# Side-chain replacements in a minibinder against a Streptomyces peptidoglycan-binding protein

The target is a peptidoglycan-binding protein from Streptomyces. Its site combines a helical face with neighboring strands and loops, and the binder is a helical miniprotein of 84 residues.

Target sequence: MNVRALRTKAGLSAAAVALAGVGLAVTTATPASALSACSGSKTLYTASGALANLPALNGSIYNCQLAQGNAGTGVKRLQLALNLCYDRDLDLDGIFGPATKAALVYAQGKAGTSADGIYGPNTRDAIKWPWWTEAYYSCYKRP

Starting binder: MEEYIKLLEEMVEKQGGPEKKRKQILEYLKTGFDPKEIEVLALRYQVVQENPHLKNNPKVIKYFDQLLNGEITAEELLEKVKKV

Folding the sequences together gives this model.
């Protein structure tokens, strides 16, 4: 699919994707509103002591995102969750490439959230994560 | 740390399943968690394996929170668990 030709608009008259033979305006988003990459990770624990390690930035899971082109430990955490909880078969290379995007779109669809291939706060809360105990892991949404 | 890694290896092997998946999990546990997190998970596996009745004990859960937060050492945790 040619994503560069299809979906990007200048925030005005965004209905162009619905038009036949559509020219999709490419908008280079101004970074001022974009979340920084979840370049690291943070371990969370439940009241019962289960552990999960989620993408994070500077020790916070809340205000970061991951998308194609990003790399690092946060991507590895996402890739593992997609493999363990959504039966994907990603290499755990910490590189958010086309395969990771496709796997994320699948998981977003299963979770009932926007399947845009971008990991952000809504996706974090909607998808299942592997929570580790002495009995191994179980997949469920962050409590 | 070698002892904790051995416990995690035991935990993973006990579960079985496809070898590729077990290798990804073990590599993640060994390199994806920091040393304190590895310690917490490995010791919890050991404590509950040896004392199944303590699995949901509120005092023991609290001790593992303290270990995770660096408030007590592994040695102190194991001593406290013996008194439960």
């Amino acid at each position: 699919m040619n994503v560069r030709a299809l979906r990007t608009k200048a925030g005005l008259s965004a209905a162009a994707v619905a038009l036949a033979g559509v020219g999709l305006a490419v908008t280079t988003a101004t970074p001022a509103s974009a979340l920084s990459a979840c370049s690291g990770s943070k371990t969370l624990y439940t009241a019962s002591g289960a552990l999960a390690n989620l993408p994070a930035l500077n020790g916070s899971i809340y205000n970061c995102q991951l998308a194609q082109g990003n790399a690092g430990t946060g991507v590895k955490r996402l890739q593992l969750a997609l493999n363990l909880c959504y039966d994907r078969d990603l290499d755990l290379d910490g590189i958010f490439g086309p395969a990771t995007k496709a796997a994320l779109v699948y998981a977003q669809g299963k979770a009932g959230t926007s399947a845009d291939g971008i990991y952000g706060p809504n996706t974090r809360d909607a998808i299942k994560w592997p929570w580790w105990t002495e009995a191994y892991y179980s997949c469920y949404k962050r409590p | 740390m070698e002892e904790y890694i051995k416990l995690l290896e035991e935990m993973v092997e006990k579960q079985g399943g496809p070898e590729k998946k077990r290798k990804q999990i073990l590599e993640y546990l060994k390199t994806g968690f920091d040393p304190k997190e590895i310690e917490v998970l490995a010791l919890r596996y050991q404590v509950v394996q040896e004392n199944p009745h303590l699995k949901n004990n509120p005092k023991v859960i609290k001790y593992f929170d303290q270990l995770l937060n660096g408030e007590i050492t592994a040695e102190e945790l194991l001593e406290k668990v013996k008194k439960v």

Binder helix 1 rests on target Y136, while helix 2 runs across target L80, L84 and W132. Helix 3 reaches target T43, G49 and E134, and helix 4 meets target Y45 and S48. All these structures are computed models, and each outcome is a prediction drawn from them rather than a measurement.

## Trial 1: Q24R and I25N

Q24R with I25N scores below the starting design. Binder Q24 hydrogen-bonds to target N83 and the L90 backbone; arginine instead finds the N83 backbone and D87. Binder I25 lies against target L84, W132 and Y136, which asparagine leaves for Y137. Losing that hydrophobic cover is a plausible cost, though either replacement could be responsible.

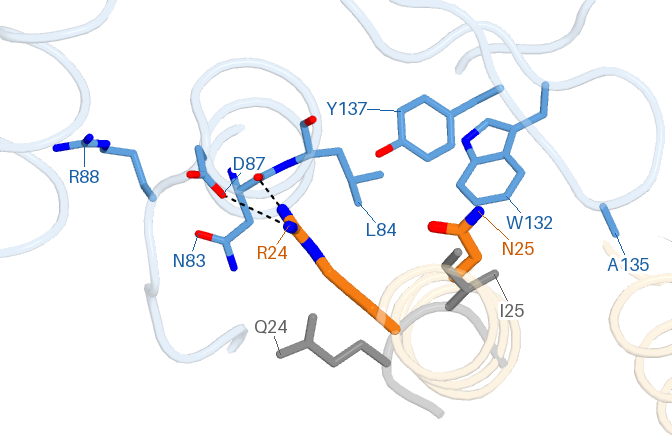
Q24R and I25N near target N83, L84, D87 and W132, with the old binder laid onto the new pose, old side chains gray, new ones orange and target residues blue. Each close-up shows one of several predicted models, with close polar atoms joined by dashes; the text goes by what most predictions agree on, which may be fewer bonds.

## Trial 2: R44V

R44V is predicted to be damaging. From helix 3, the arginine hydrogen-bonds to the target G49 backbone and forms a salt bridge with E134. Valine still touches E134 but can make neither polar interaction, which probably explains the loss.

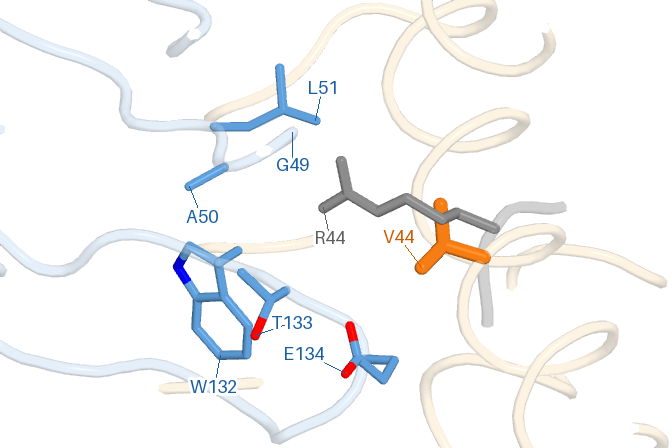
R44V beside target G49, T133 and E134.

## Trial 3: R44I and D65I

The calculation disfavors R44I with D65I. On helix 4, binder I65 settles against target Y45, which the aspartate only grazes. Binder I44, like valine, touches target E134 but gives up the salt bridge and the bond to G49. Any benefit at position 65 seems too small to compensate.

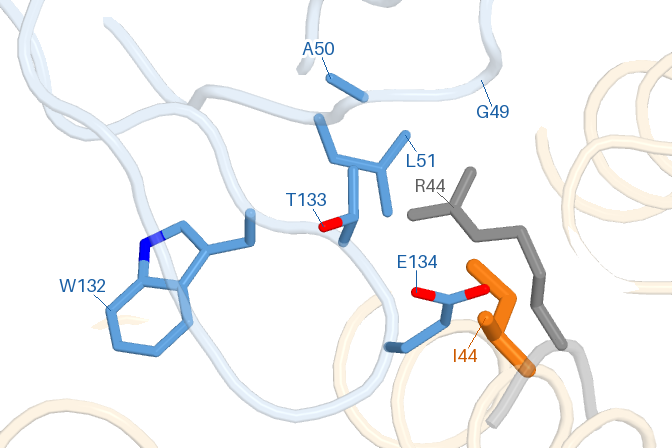
R44I with target G49, W132 and E134.

## Trial 4: I25F and E37Q

With I25F and E37Q, the design is predicted to bind worse. Binder Q37 keeps the glutamate's hydrogen bond to target T43, so suspicion falls on position 25. There the ring retains target W132 and Y136 but trades L84 for Y137, and neighboring binder Q24 loses its hydrogen bonds.

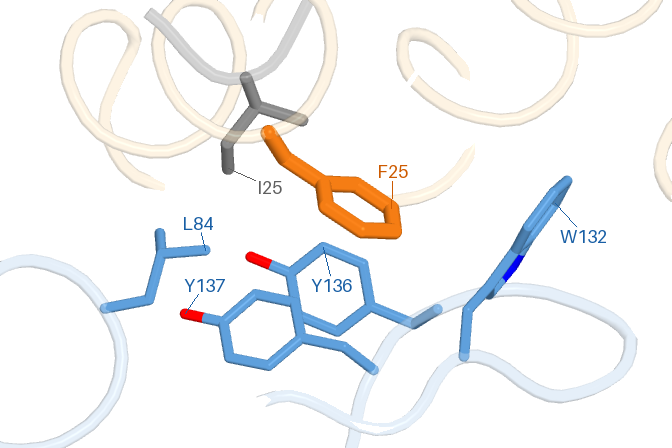
I25F among target L84, W132, Y136 and Y137.

## Trial 5: Q24M and R44Y

Pairing Q24M with R44Y is predicted to be harmful. Methionine lacks the glutamine's amide and makes no lasting contact with the target. Tyrosine lies against target E134 without reproducing the arginine's charge pairing or its bond to G49. Both positions shed polar interactions, so their shares of the cost are unclear.

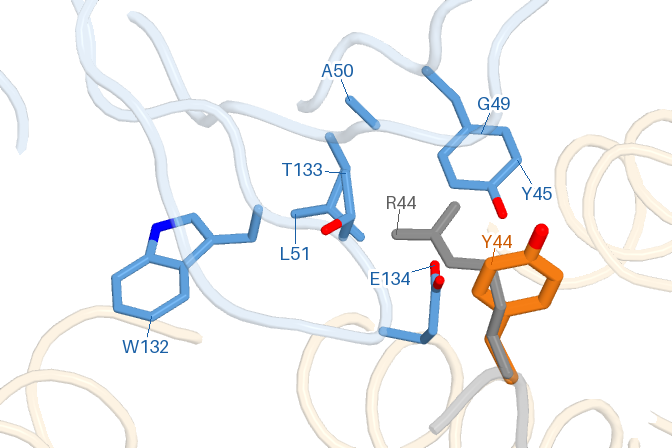
R44Y near target Y45, G49 and E134.

## Trial 6: I25F

On its own, I25F scores below the running best, still the starting design. Of the isoleucine's target partners, L84, W132 and Y136, the ring keeps only W132. Hydrophobicity alone appears insufficient here, and a compact, branched side chain probably fits better.

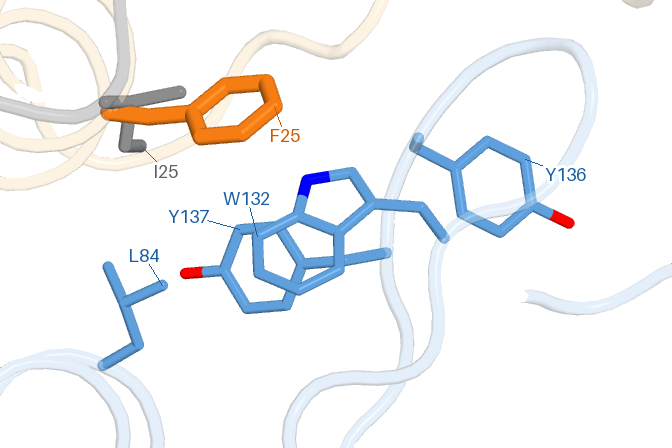
I25F with target L84, W132 and Y136.

## Trial 7: Q15H and L29N

Q15H with L29N is disfavored. Binder H15 preserves the contact with target Y136 and adds A135, whereas binder N29 lets go of target W132. Removing a leucine from that broad indole surface is the likelier cause, although the pair does not isolate it.

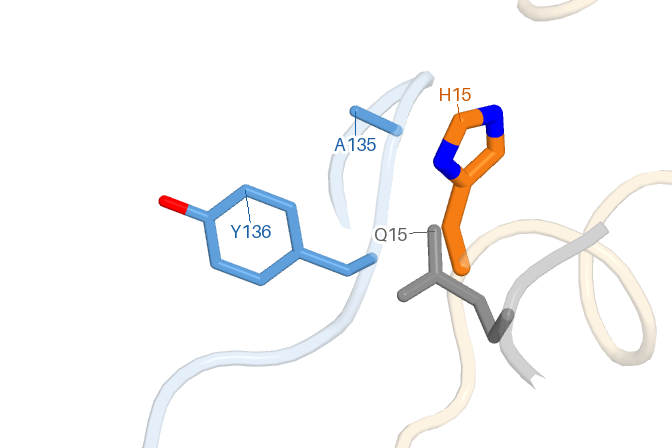
Q15H beside target A135 and Y136.

## Trial 8: V12N and F33I

The combination of V12N and F33I is predicted to be damaging. Binder N12 loses the valine's contact with target Y136. In the loop after helix 2, binder F33 lies against target N53 and W132, while isoleucine merely brushes R77. Both replacements withdraw a nonpolar group from a target aromatic ring, and both may contribute.

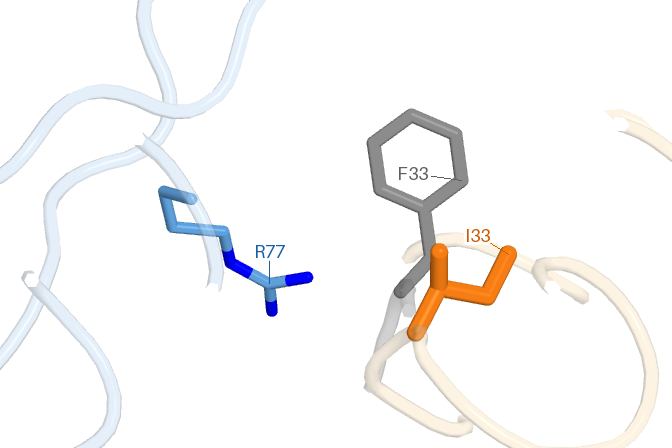
F33I near target R77, with the old binder superimposed on the new pose.

## Trial 9: L68G

The L68G design is predicted to bind worse. The leucine on helix 4 leans on target Y45, and glycine has no side chain to take its place. Glycine also tends to destabilize helices, which could add to the cost.

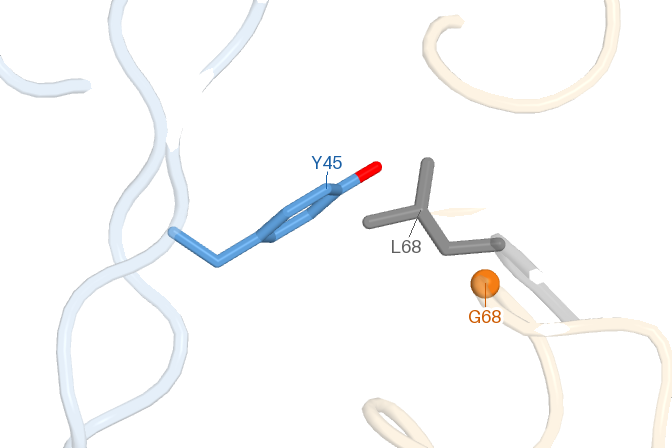
L68G opposite target Y45.

## Trial 10: E37S and R44H

Together, E37S and R44H score below the running best. Serine maintains the glutamate's hydrogen bond to target T43. Histidine only skims target Y45 and G49, losing the arginine's backbone bond and salt bridge, so its shorter reach is the more likely problem.

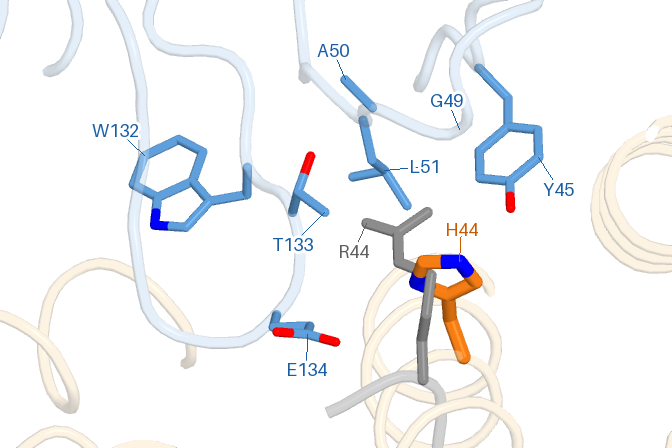
R44H near target Y45, G49 and E134.

## Trial 11: Q15Y

Q15Y is predicted to be tolerated, with no clear gain, and is not kept. Tyrosine rests on target Y136 just as glutamine does. The larger ring finds no new partner, suggesting that this helix 1 position is fairly permissive.

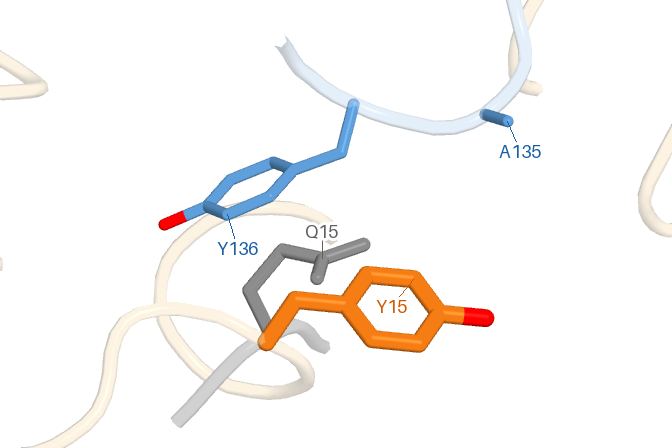
Q15Y alongside target A135 and Y136.

## Trial 12: E27D

E27D scores about level with the running best and is not carried forward. Neither acid at this helix 2 position makes a persistent target contact. Binder Q24 loses its bonds to target N83 and L90 without evident penalty, a reason for caution in blaming those bonds elsewhere.

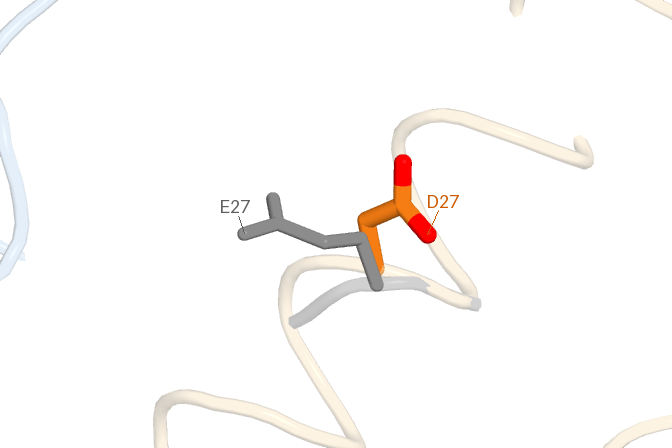
E27D, with the old binder laid onto the new pose and no target residue close enough to draw.

## Trial 13: E37S

Alone, E37S is predicted to be harmless but no improvement, so the starting design stays. Serine touches and hydrogen-bonds to target T43 as glutamate does, so neither length nor charge seems necessary. This points to R44H as the harmful replacement in trial 10.

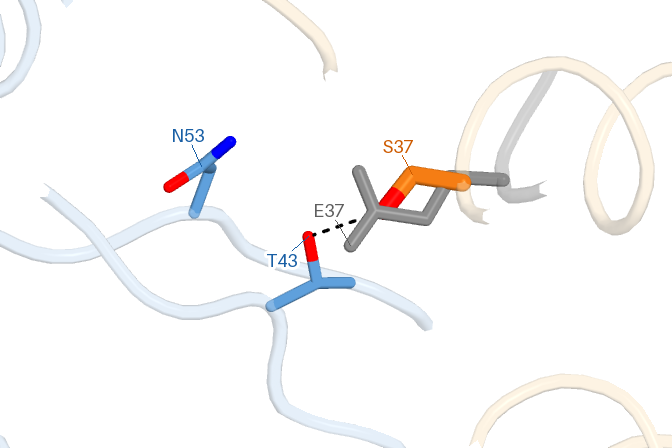
E37S beside target T43 and N53.

## Trial 14: N56G and D65H

N56G with D65H is predicted to be strongly advantageous, and the pair enters the running best. Where binder D65 hardly reaches target Y45, histidine lies against Y45 and A47 and hydrogen-bonds to the T46 backbone. Binder loop position 56, previously out of contact, now bonds through its backbone to target E134, perhaps because glycine allows a different turn.

Either replacement could supply the gain. Meanwhile, binder R44 adds contact with target T133 and loses its salt bridge to E134, so that charge pair looks dispensable.

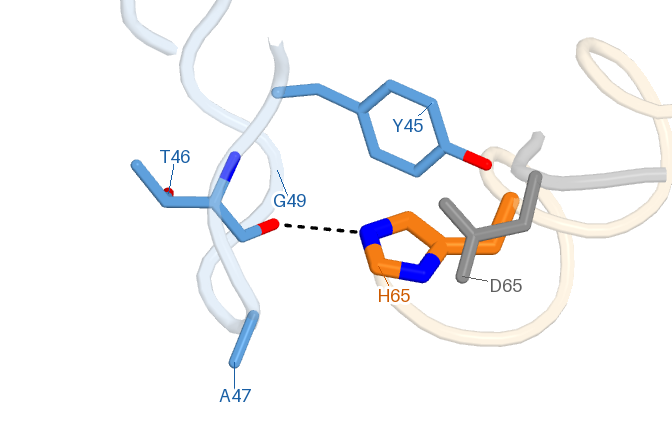
D65H with target Y45, T46 and A47.

## Trial 15: E19K and R44Q

Against the new running best, E19K with R44Q is disfavored. Binder position 19 stays off the interface with either charge. Binder R44 by now bonds to the backbone of target G49, W132 and T133; glutamine gives these up for a bond to target Y45, while still touching E134. An amide apparently cannot stand in for the longer side chain and its guanidinium.

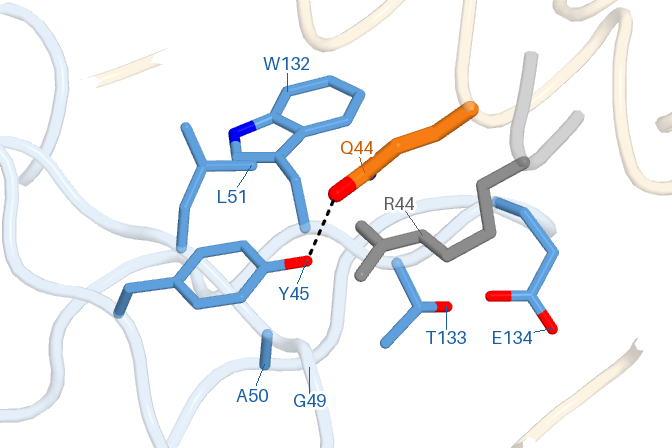
R44Q among target Y45, G49, W132, T133 and E134.

## Trial 16: Y28H

Y28H is predicted to be helpful and is carried forward. On helix 2, histidine retains the tyrosine's packing against target N53, R77, L80 and W132, though not its bond to the N53 backbone. Elsewhere, binder H65 gains a bond to the target A47 backbone, and target E134 pairs again with binder R44 while releasing binder G56. The smaller ring may let the binder seat better, but the local contacts do not explain the gain.

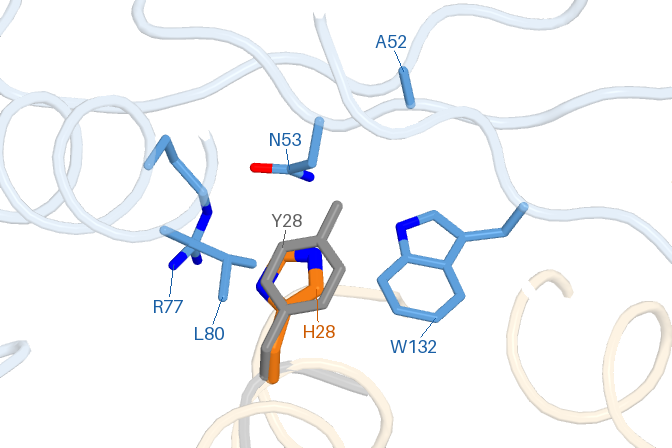
Y28H surrounded by target N53, R77, L80 and W132.

## Trial 17: L29H and F33I

L29H with F33I scores far below the running best. Binder H29 still touches target W132, but is more polar than leucine. Binder F33 now spans target T43, L51, N53 and W132, all of which isoleucine abandons. The echo of trial 8 suggests that the ring matters, although F33I is not isolated in either case.

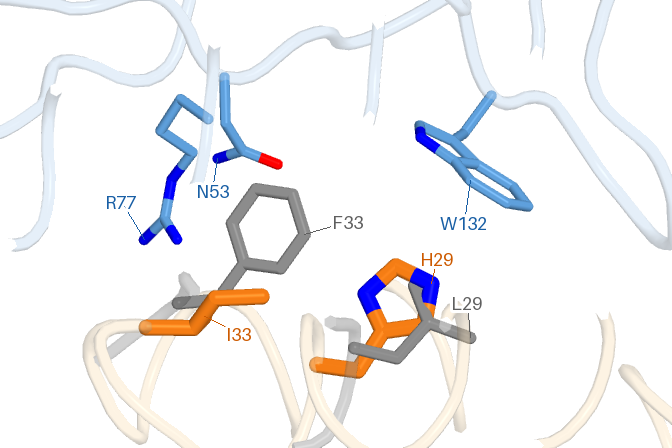
F33I and L29H near target N53, R77 and W132, with the old binder overlaid on the new pose.

## Trial 18: K20Y and I25L

With K20Y and I25L, binding is predicted to be much worse. Tyrosine forfeits the lysine's salt bridges to target D89 and D91 and finds no stable substitute. Leucine holds target W132 and Y136 but exchanges L84 for Y137, and the binder shifts on the target. Lost charge pairing, altered branching or both could be unseating helix 2.

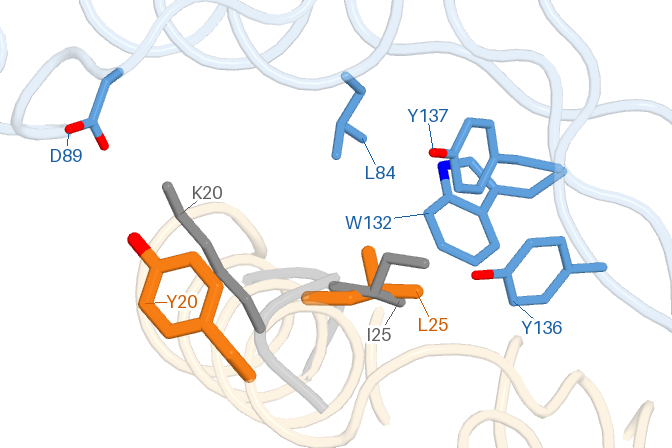
I25L and K20Y near target L84, D89, W132 and Y136, with the old binder laid onto the new pose.

## Trial 19: K55I and L68M

The calculation favors K55I with L68M, and both are kept. Binder K55, in a loop, only grazes target E134 and A135, whereas isoleucine rests against E134. Methionine maintains the leucine's contact with target Y45. The backbones of binder G56 and F64 gain bonds to target E134 and Y45, respectively, while binder R44 again loses its salt bridge. The loop and helix 4 seem to fit more closely, but neither replacement can be credited alone.

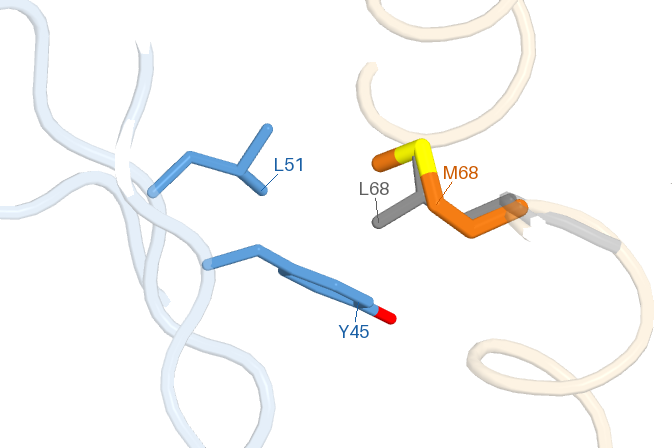
L68M beside target Y45 and L51.

## The design with Y28H, K55I, N56G, D65H and L68M

The best design overall carries Y28H, K55I, N56G, D65H and L68M. It is predicted to bind far better than the start, and its interface is modeled with confidence.

Final binder: MEEYIKLLEEMVEKQGGPEKKRKQILEHLKTGFDPKEIEVLALRYQVVQENPHLIGNPKVIKYFHQLMNGEITAEELLEKVKKV

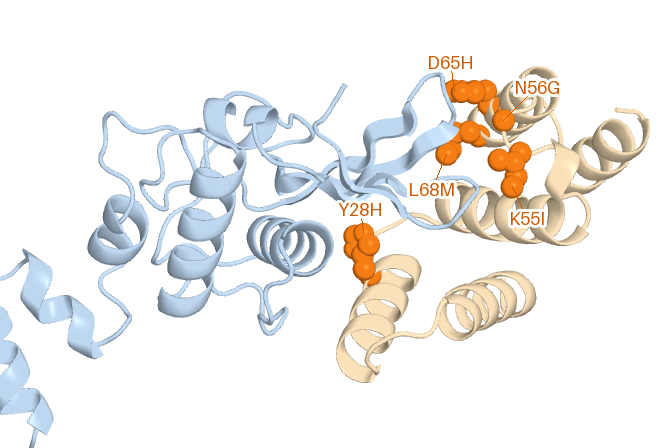
The whole final complex, with the target pale blue, the binder pale orange and side chains that differ from the start as orange spheres.

## What this target wants from a binder

The predictions favor a closely fitted hydrophobic center around target W132, made by binder I25, L29 and F33, with histidine preferred to tyrosine at binder position 28. Isoleucine is the only residue tried at 25 that also holds target L84. Designs with polar residues at 25 or 29, or without the ring at 33, are disfavored, though that evidence comes from paired replacements.

Around this center, the calculation prefers arginine at binder position 44, apparently more for its reach to the target backbone than for its salt bridge; every design replacing it scores lower. Binder K20 looks worth keeping opposite target D89 and D91. There is more freedom at binder position 37, where serine or glutamate can bond to target T43, and at binder positions 15 and 27.

Toward target Y45 and E134, the favored arrangement pairs binder G56 with a hydrogen-bonding histidine ring at 65, and binder I55 with methionine at 68. The predictions argue against stripping the side chain from binder position 68, putting phenylalanine at 25, or trading the long, charged reach of R44 for simple packing.